User: A histidine on the target, Immunity protein 22 from Bacteroidota, sits among side chains from helices 2 and 3 of a minibinder. What does this site ask of a binder?

Target: MKTLYKSNRKFRIWAYMVSHSSLILRSEMKYPDQDDYAESISSNIDIEFWAVSYINLPSDLLGINIREITSEALPKEINKDLLIFDMRIFELKSDESKYYVIAGGILIGENKWINQDRIFNYDSNLKHDKILFQS

Starting binder: GLSVEEKIEFYQKQLDELLAEFEERFKEVQTVDEAIELASEYENKIEKVYDEFADAAYKVPDPEFAKLYLKFNLIYHKHRMRIIGLLNDFKEAQ

This is the structural model for those sequences.
Amino acid sequence: MKTLYKSNRKFRIWAYMVSHSSLILRSEMKYPDQDDYAESISSNIDIEFWAVSYINLPSDLLGINIREITSEALPKEINKDLLIFDMRIFELKSDESKYYVIAGGILIGENKWINQDRIFNYDSNLKHDKILFQS
Amino acid sequence: GLSVEEKIEFYQKQLDELLAEFEERFKEVQTVDEAIELASEYENKIEKVYDEFADAAYKVPDPEFAKLYLKFNLIYHKHRMRIIGLLNDFKEAQ
Repeated sequence: MKTLYKSNRKFRIWAYMVSHSSLILRSEMKYPDQDDYAESISSNIDIEFWAVSYINLPSDLLGINIREITSEALPKEINKDLLIFDMRIFELKSDESKYYVIAGGILIGENKWINQDRIFNYDSNLKHDKILFQS
Repeated sequence: GLSVEEKIEFYQKQLDELLAEFEERFKEVQTVDEAIELASEYENKIEKVYDEFADAAYKVPDPEFAKLYLKFNLIYHKHRMRIIGLLNDFKEAQ
């Protein structure tokens, strides 16, 4: 099982929209005049899951390691009937704990948006500056 | 009226046609600004198809509704991700 994405940044559940079943975790950027500023945090990082059918996450994660796992590795208490339509399982490891999202796919991007995202008040001109990962 | 499954097929066909149209026009873009504008146009077009499906599907009392709605969300997002992917590939090639 291969790591898709790894970061030491803090991520928060930013948005979930029932329409489209989209979930965004965001690590917010800092500005140069903030005490904890570093160039490595000069952009937001959004982790977007789409066509989501299961969410098991705390509201905040300090550090994140994401990998795609098979159904055999999914904890038995999670209902495998959620794996219809070739749904994929994303394991999110944070601070020795493991969490799970079942979704159709994932997109990870960088941006400098202030209080905007691609699931509320959709603006077709709102594009990530860089796609870090997409599958 | 049409079943939810038949509605999915109807709207999937519209998404397929829009994506094919996008891919054909995308071959002719020359600049990143042109690519962004075209991708934005087609993201809006597939969003309108999604809204029509959602409105029609919401009115159908079906115990399997959530499952079929999830299937269409998967179909919709695959088309959206194709548009985003083509734009990203173009930007990286510049």

Advisor: Each trial compares swaps in the binder with the parent, the best design so far. All structures and binding outcomes here are computed, not measured.

User: On helix 3, Tyr76 rests against target His20, and Arg80 lies near the like-charged target Arg118. Would Tyr76Asn with Arg80Asp be expected to raise or lower binding?

Advisor: Lower it sharply, the prediction says, with no reliable pose. Losing the ring against His20 may matter, but neither swap is isolated.

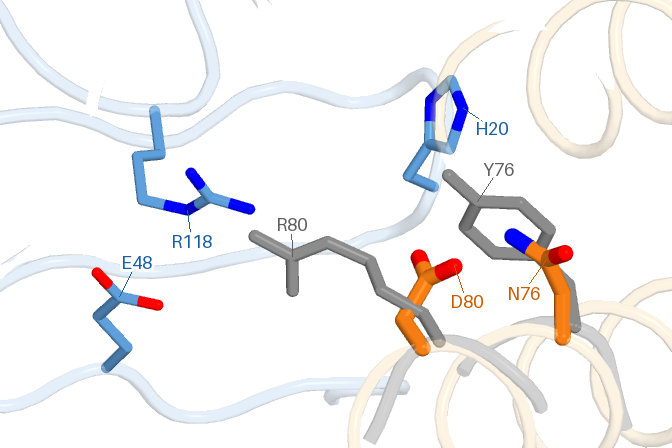
Tyr76Asn and Arg80Asp overlaid on the parent's pose near target His20, Glu48 and Arg118, with old side chains gray, new ones orange and target residues blue. Each close-up shows one of several predicted models, with close polar atoms joined by dashes; only those that persist from model to model count as bonds in the text.

User: Binder Asn73 hydrogen-bonds to target Ser21 and touches His20 and Ala51; binder Leu74 meets target Ala51, Phe85 and Gly104. Is Asn73His with Leu74Val a stronger or weaker candidate?

Advisor: Much weaker, as modelled. His73 keeps its predecessor's contacts and bonds to the target's Ser19 backbone, while Val74 only grazes the surface. Valine may be too short, though either swap could be responsible.

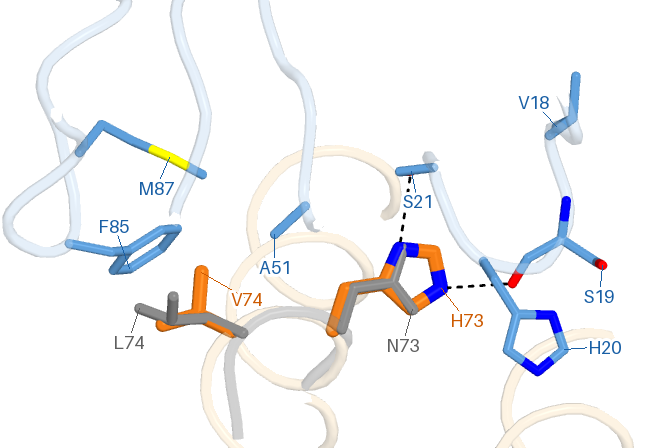
Asn73His and Leu74Val with target Ser19, His20, Ser21, Ala51 and Phe85.

User: Which way does binding move with Leu74Glu, at that same patch?

Advisor: Steeply downward in the prediction, with no dependable pose. A carboxylate probably pays dearly for leaving water to face nonpolar residues.

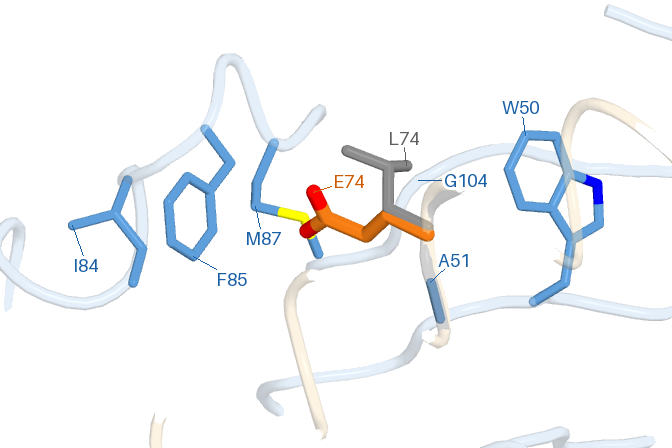
Leu74Glu overlaid on the parent's pose near target Ala51, Phe85 and Gly104.

User: Binder His77 hydrogen-bonds to the target's Ser22 and His20 backbone, and touches Trp50 and Ala51. Would His77Asn with Leu74Arg raise or lower binding?

Advisor: A large drop is predicted, and no clear pose emerges. Charge on the nonpolar patch, loss of the histidine ring, or both could explain it.

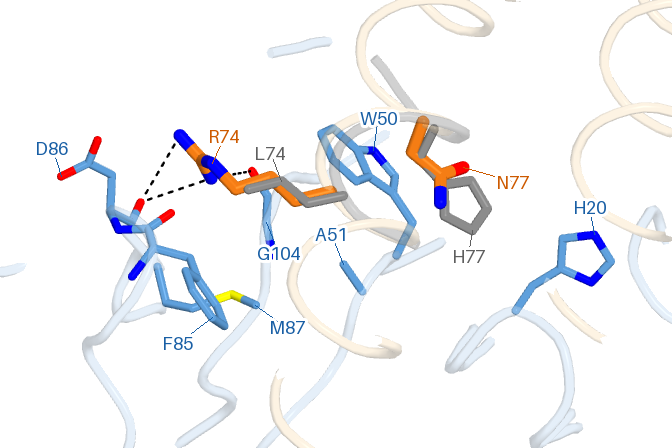
Leu74Arg and His77Asn with target His20, Trp50, Ala51 and Phe85.

User: On helix 2, Glu43 forms salt bridges with target Arg118 and Lys127 and hydrogen-bonds to Tyr122. Is Glu43Gln stronger or weaker?

Advisor: Far weaker, by prediction, with no trustworthy placement. Glutamine is similar in size but neutral, so the negative charge appears to be what counts.

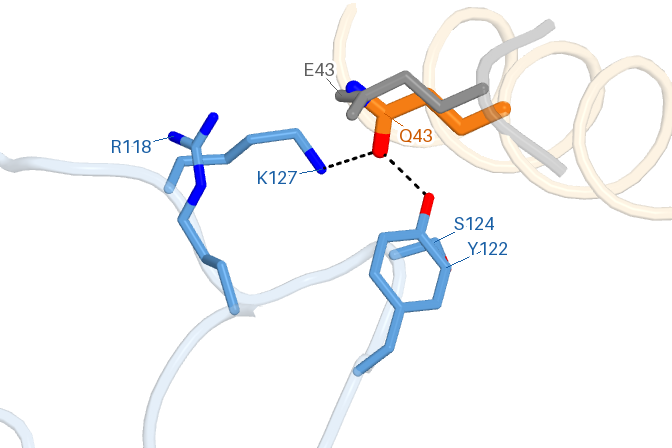
Glu43Gln with target Arg118, Tyr122 and Lys127.

User: Binder Ile84 touches target Leu107. Where does binding go with Ile84Phe plus Arg80Glu, which reverses the charge beside target Arg118?

Advisor: Far downward, as computed. Glu80 bridges to Arg118 and bonds to target Tyr122, while Phe84 leans on Arg118. However, binder Glu43 loses its Arg118 bridge, and binder Ser40 and His77 lose hydrogen bonds. The new contacts may displace more useful ones.

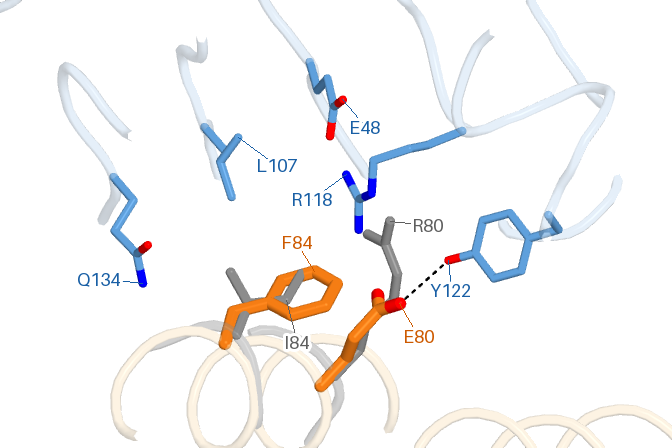
Arg80Glu and Ile84Phe with target Leu107, Arg118 and Tyr122.

User: Binder Ser40 hydrogen-bonds to the target's Lys127 and Ser124 backbone. Would Ser40Thr, with Tyr76Arg beside target His20, raise or lower binding?

Advisor: Lower it greatly, according to the prediction. Without a reliable pose, contacts cannot say which swap is responsible.

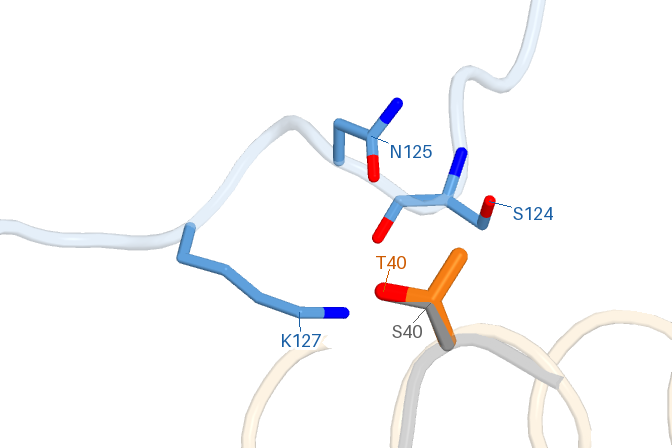
Ser40Thr overlaid on the parent's pose near target Ser124, Asn125 and Lys127.

User: Late in helix 3, Asn88 touches target Ile131. Is Asn88Met stronger or weaker?

Advisor: Weaker, it seems from the model. Met88 still touches Ile131, but hydrogen bonds vanish from binder Ser40 to target Lys127 and from binder Lys91 to the target's His128 backbone. The longer side chain may nudge this edge apart.

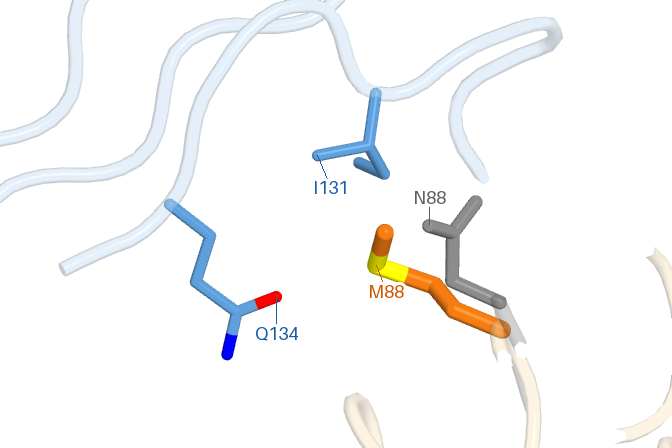
Asn88Met with target Ile131 and Gln134.

User: On helix 2, Glu47 lies against target His20 and hydrogen-bonds to it. Which way does binding move with Glu47Asp?

Advisor: Upward, by prediction, so this becomes the parent. Asp47 keeps the hydrogen bond without the packing, which leaves the gain unexplained.

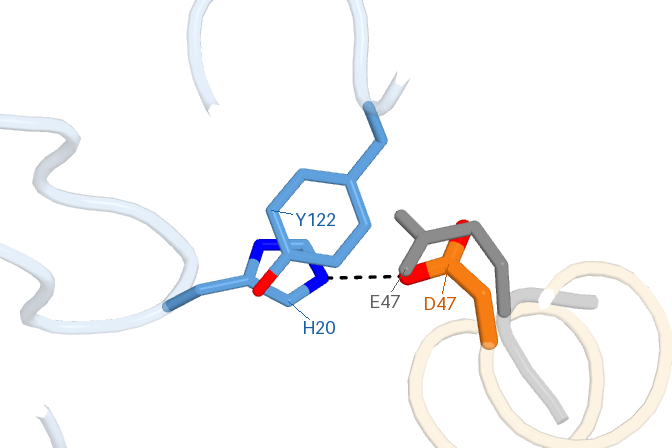
Glu47Asp with target His20 and Tyr122.

User: Binder Tyr50 also touches target His20. Would Tyr50Phe, with the reversal Asp47Glu, raise or lower binding?

Advisor: Raise it, the model suggests, and both swaps carry forward. Glu47 regains its packing, Phe50 contacts target Ser19 and His20, and binder Asn73 gains a bond to the Ser19 backbone. Dropping the hydroxyl may let the ring settle more snugly.

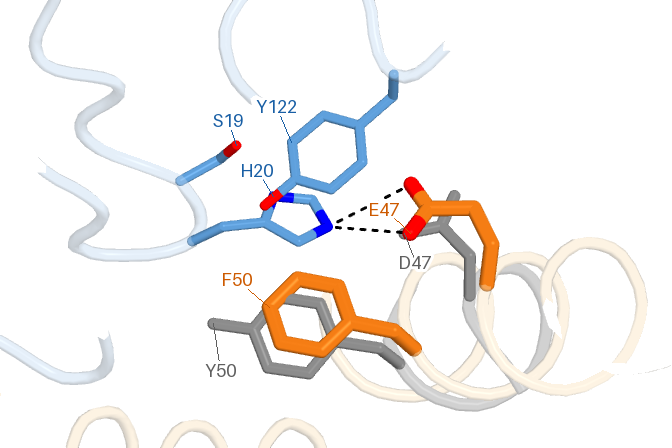
Asp47Glu and Tyr50Phe with target Ser19, His20 and Tyr122.

User: Ala54, on helix 2, has no lasting target contact. Is Ala54Ser stronger or weaker?

Advisor: Neither; predicted binding is about equal, and the parent stays. Serine makes no lasting contact either, which probably explains it.

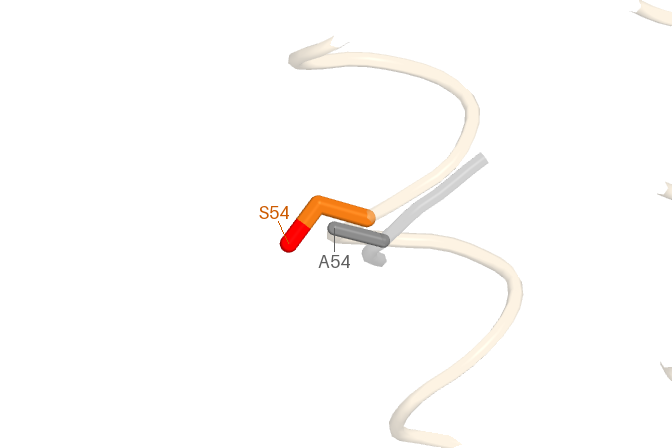
Ala54Ser, with no target residue near enough to draw.

User: Binder Tyr69 and Asn73 now both bond to the target's Ser19 backbone, and Asn73 touches His20. Where does binding go with Tyr69Glu and Asn73Tyr?

Advisor: Sharply downward, as modelled. Tyr73 keeps those contacts and adds target Ser21, but Glu69 disengages. The lost bond or the extra bulk at 73 may be the cost.

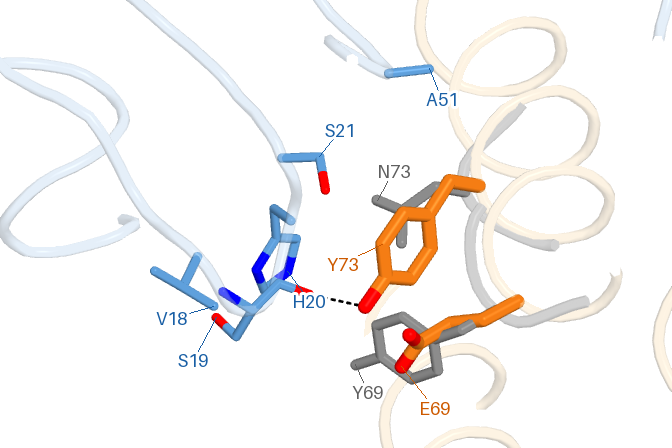
Tyr69Glu and Asn73Tyr with target Ser19, His20 and Ser21.

User: In this parent, Arg80 forms a salt bridge with target Glu48, while Glu47 holds target His20. Would Glu47Arg with Arg80Trp raise or lower binding?

Advisor: It is expected to fall a long way, with no convincing pose. Both polar pairings are presumably disrupted, though their shares are unknown.

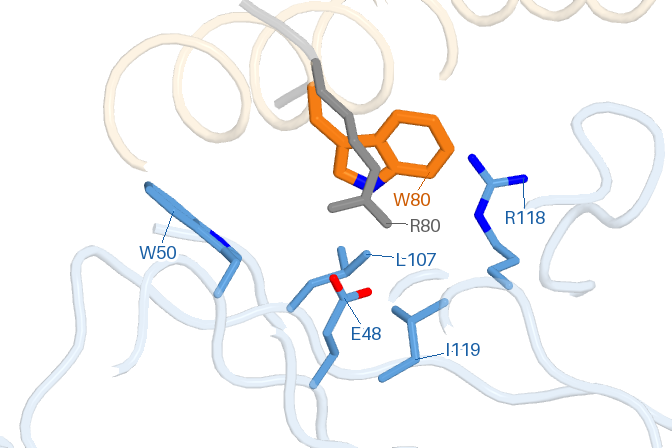
Arg80Trp overlaid on the parent's pose near target Glu48, Trp50 and Arg118.

User: Binder Met81 nestles against target Trp50, Leu107 and Gln134, and binder Leu87 against target Lys127. Is Met81Val with Leu87Ile stronger or weaker?

Advisor: Much weaker, by prediction. Val81 reaches only Trp50, Ile87 loses contact, and other contacts rearrange, breaking binder Arg80's salt bridge. These beta-branched residues may lack reach and suit the helix less well.

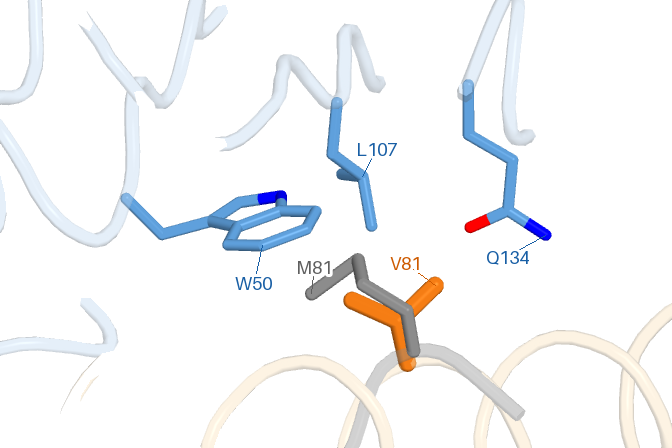
Met81Val with target Trp50, Leu107 and Gln134.

User: Binder Ser40 still bonds to target Ser124 and Lys127. Which way does binding move with Ser40Thr alone?

Advisor: Nowhere much in the prediction, so serine stays. Thr40 keeps only the Lys127 bond, apparently enough. That points toward Tyr76Arg in the earlier pair, although the parent differs.

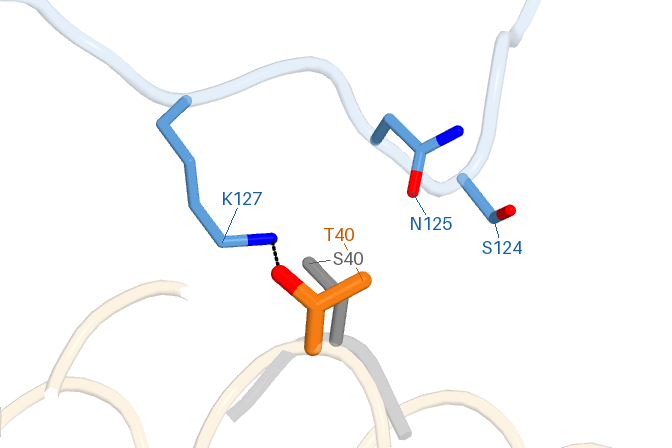
Ser40Thr with target Ser124, Asn125 and Lys127.

User: Would Arg80Ala, removing the charge near target Glu48 and Arg118, raise or lower binding?

Advisor: Lower it greatly, as computed. Ala80 makes no lasting contact, and binder Leu70 slips off target Ala51. Arginine's reach and Glu48 bridge probably outweigh any repulsion from Arg118.

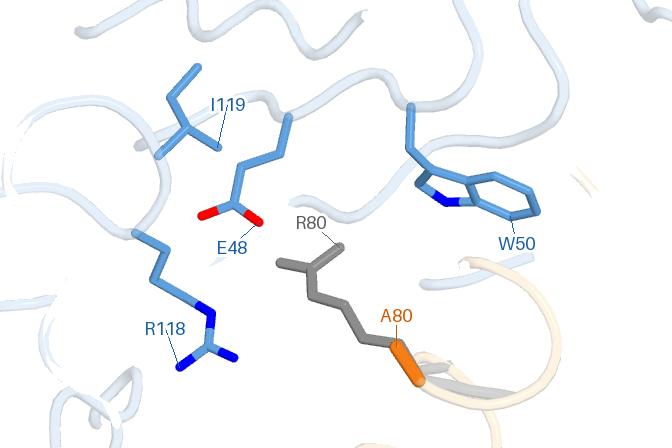
Arg80Ala with target Glu48, Trp50 and Arg118.

User: Binder Glu92 has no stable target partner. Is Glu92Tyr, with Arg80Tyr at that salt bridge, stronger or weaker?

Advisor: Far weaker in the model, with no settled pose. Losing arginine is the likelier cause, since every variant replacing it fares poorly, but Glu92Tyr is not isolated.

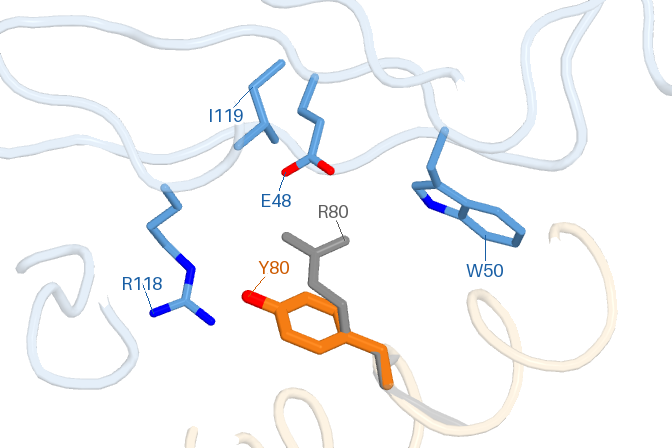
Arg80Tyr overlaid on the parent's pose near target Glu48, Trp50 and Arg118.

User: On helix 3, Leu70 touches target Ala51 and Met87. Where does binding go with Leu70Lys?

Advisor: Downward, by prediction. Lys70 only brushes target Ser53 and Phe85, and binder Lys67 leaves target Ile84. A charged tip probably suits this greasy patch poorly.

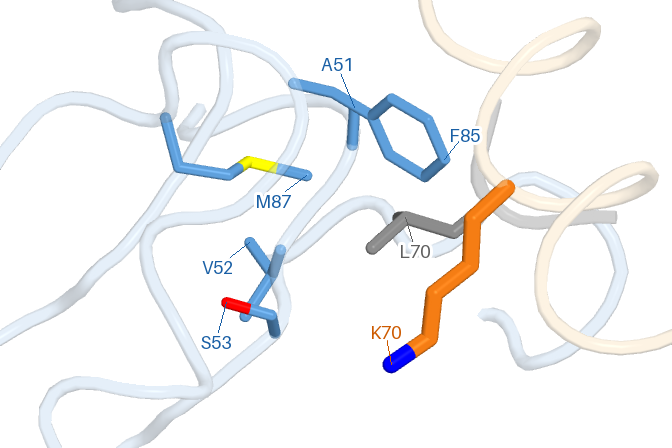
Leu70Lys with target Ala51, Ser53, Phe85 and Met87.

User: Which design is best overall, and what does this target want?

Advisor: The best predicted design is: GLSVEEKIEFYQKQLDELLAEFEERFKEVQTVDEAIELASEYENKIEKVFDEFADAAYKVPDPEFAKLYLKFNLIYHKHRMRIIGLLNDFKEAQ

With position 47 restored to glutamate, Tyr50Phe is its only difference from the start and accounts for a large predicted gain. Its interface is modelled with confidence.

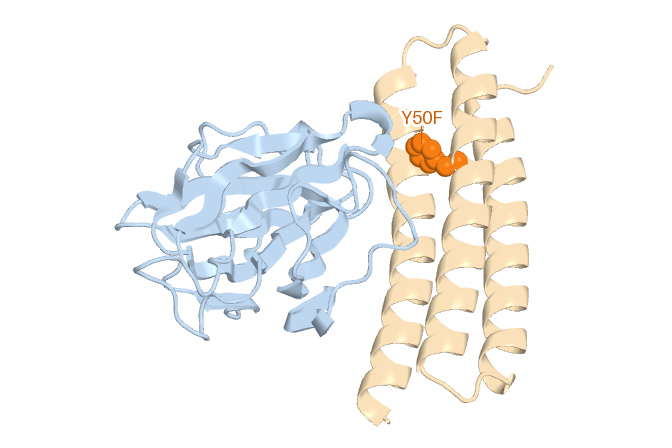
The final complex, with the target pale blue, the binder pale orange and the Tyr50Phe side chain as orange spheres.

The predictions favor phenylalanine at binder position 50 and an acid at 47, both beside target His20. They favor matched charges too: binder Glu43 facing target Arg118 and Lys127, and binder Arg80 reaching target Glu48. Leucines at 70 and 74 suit the nonpolar patch around target Ala51.

Paired swaps suggest, less firmly, keeping the binder's hydrogen-bonding Tyr69, Asn73 and His77, its aromatic Tyr76, and its hydrophobic Met81, Ile84 and Leu87. Threonine at 40 and serine at 54 appear tolerated.

The predictions argue against charge at 70 or 74, neutralizing 43, methionine at 88, and replacing Arg80 merely because a like charge sits nearby.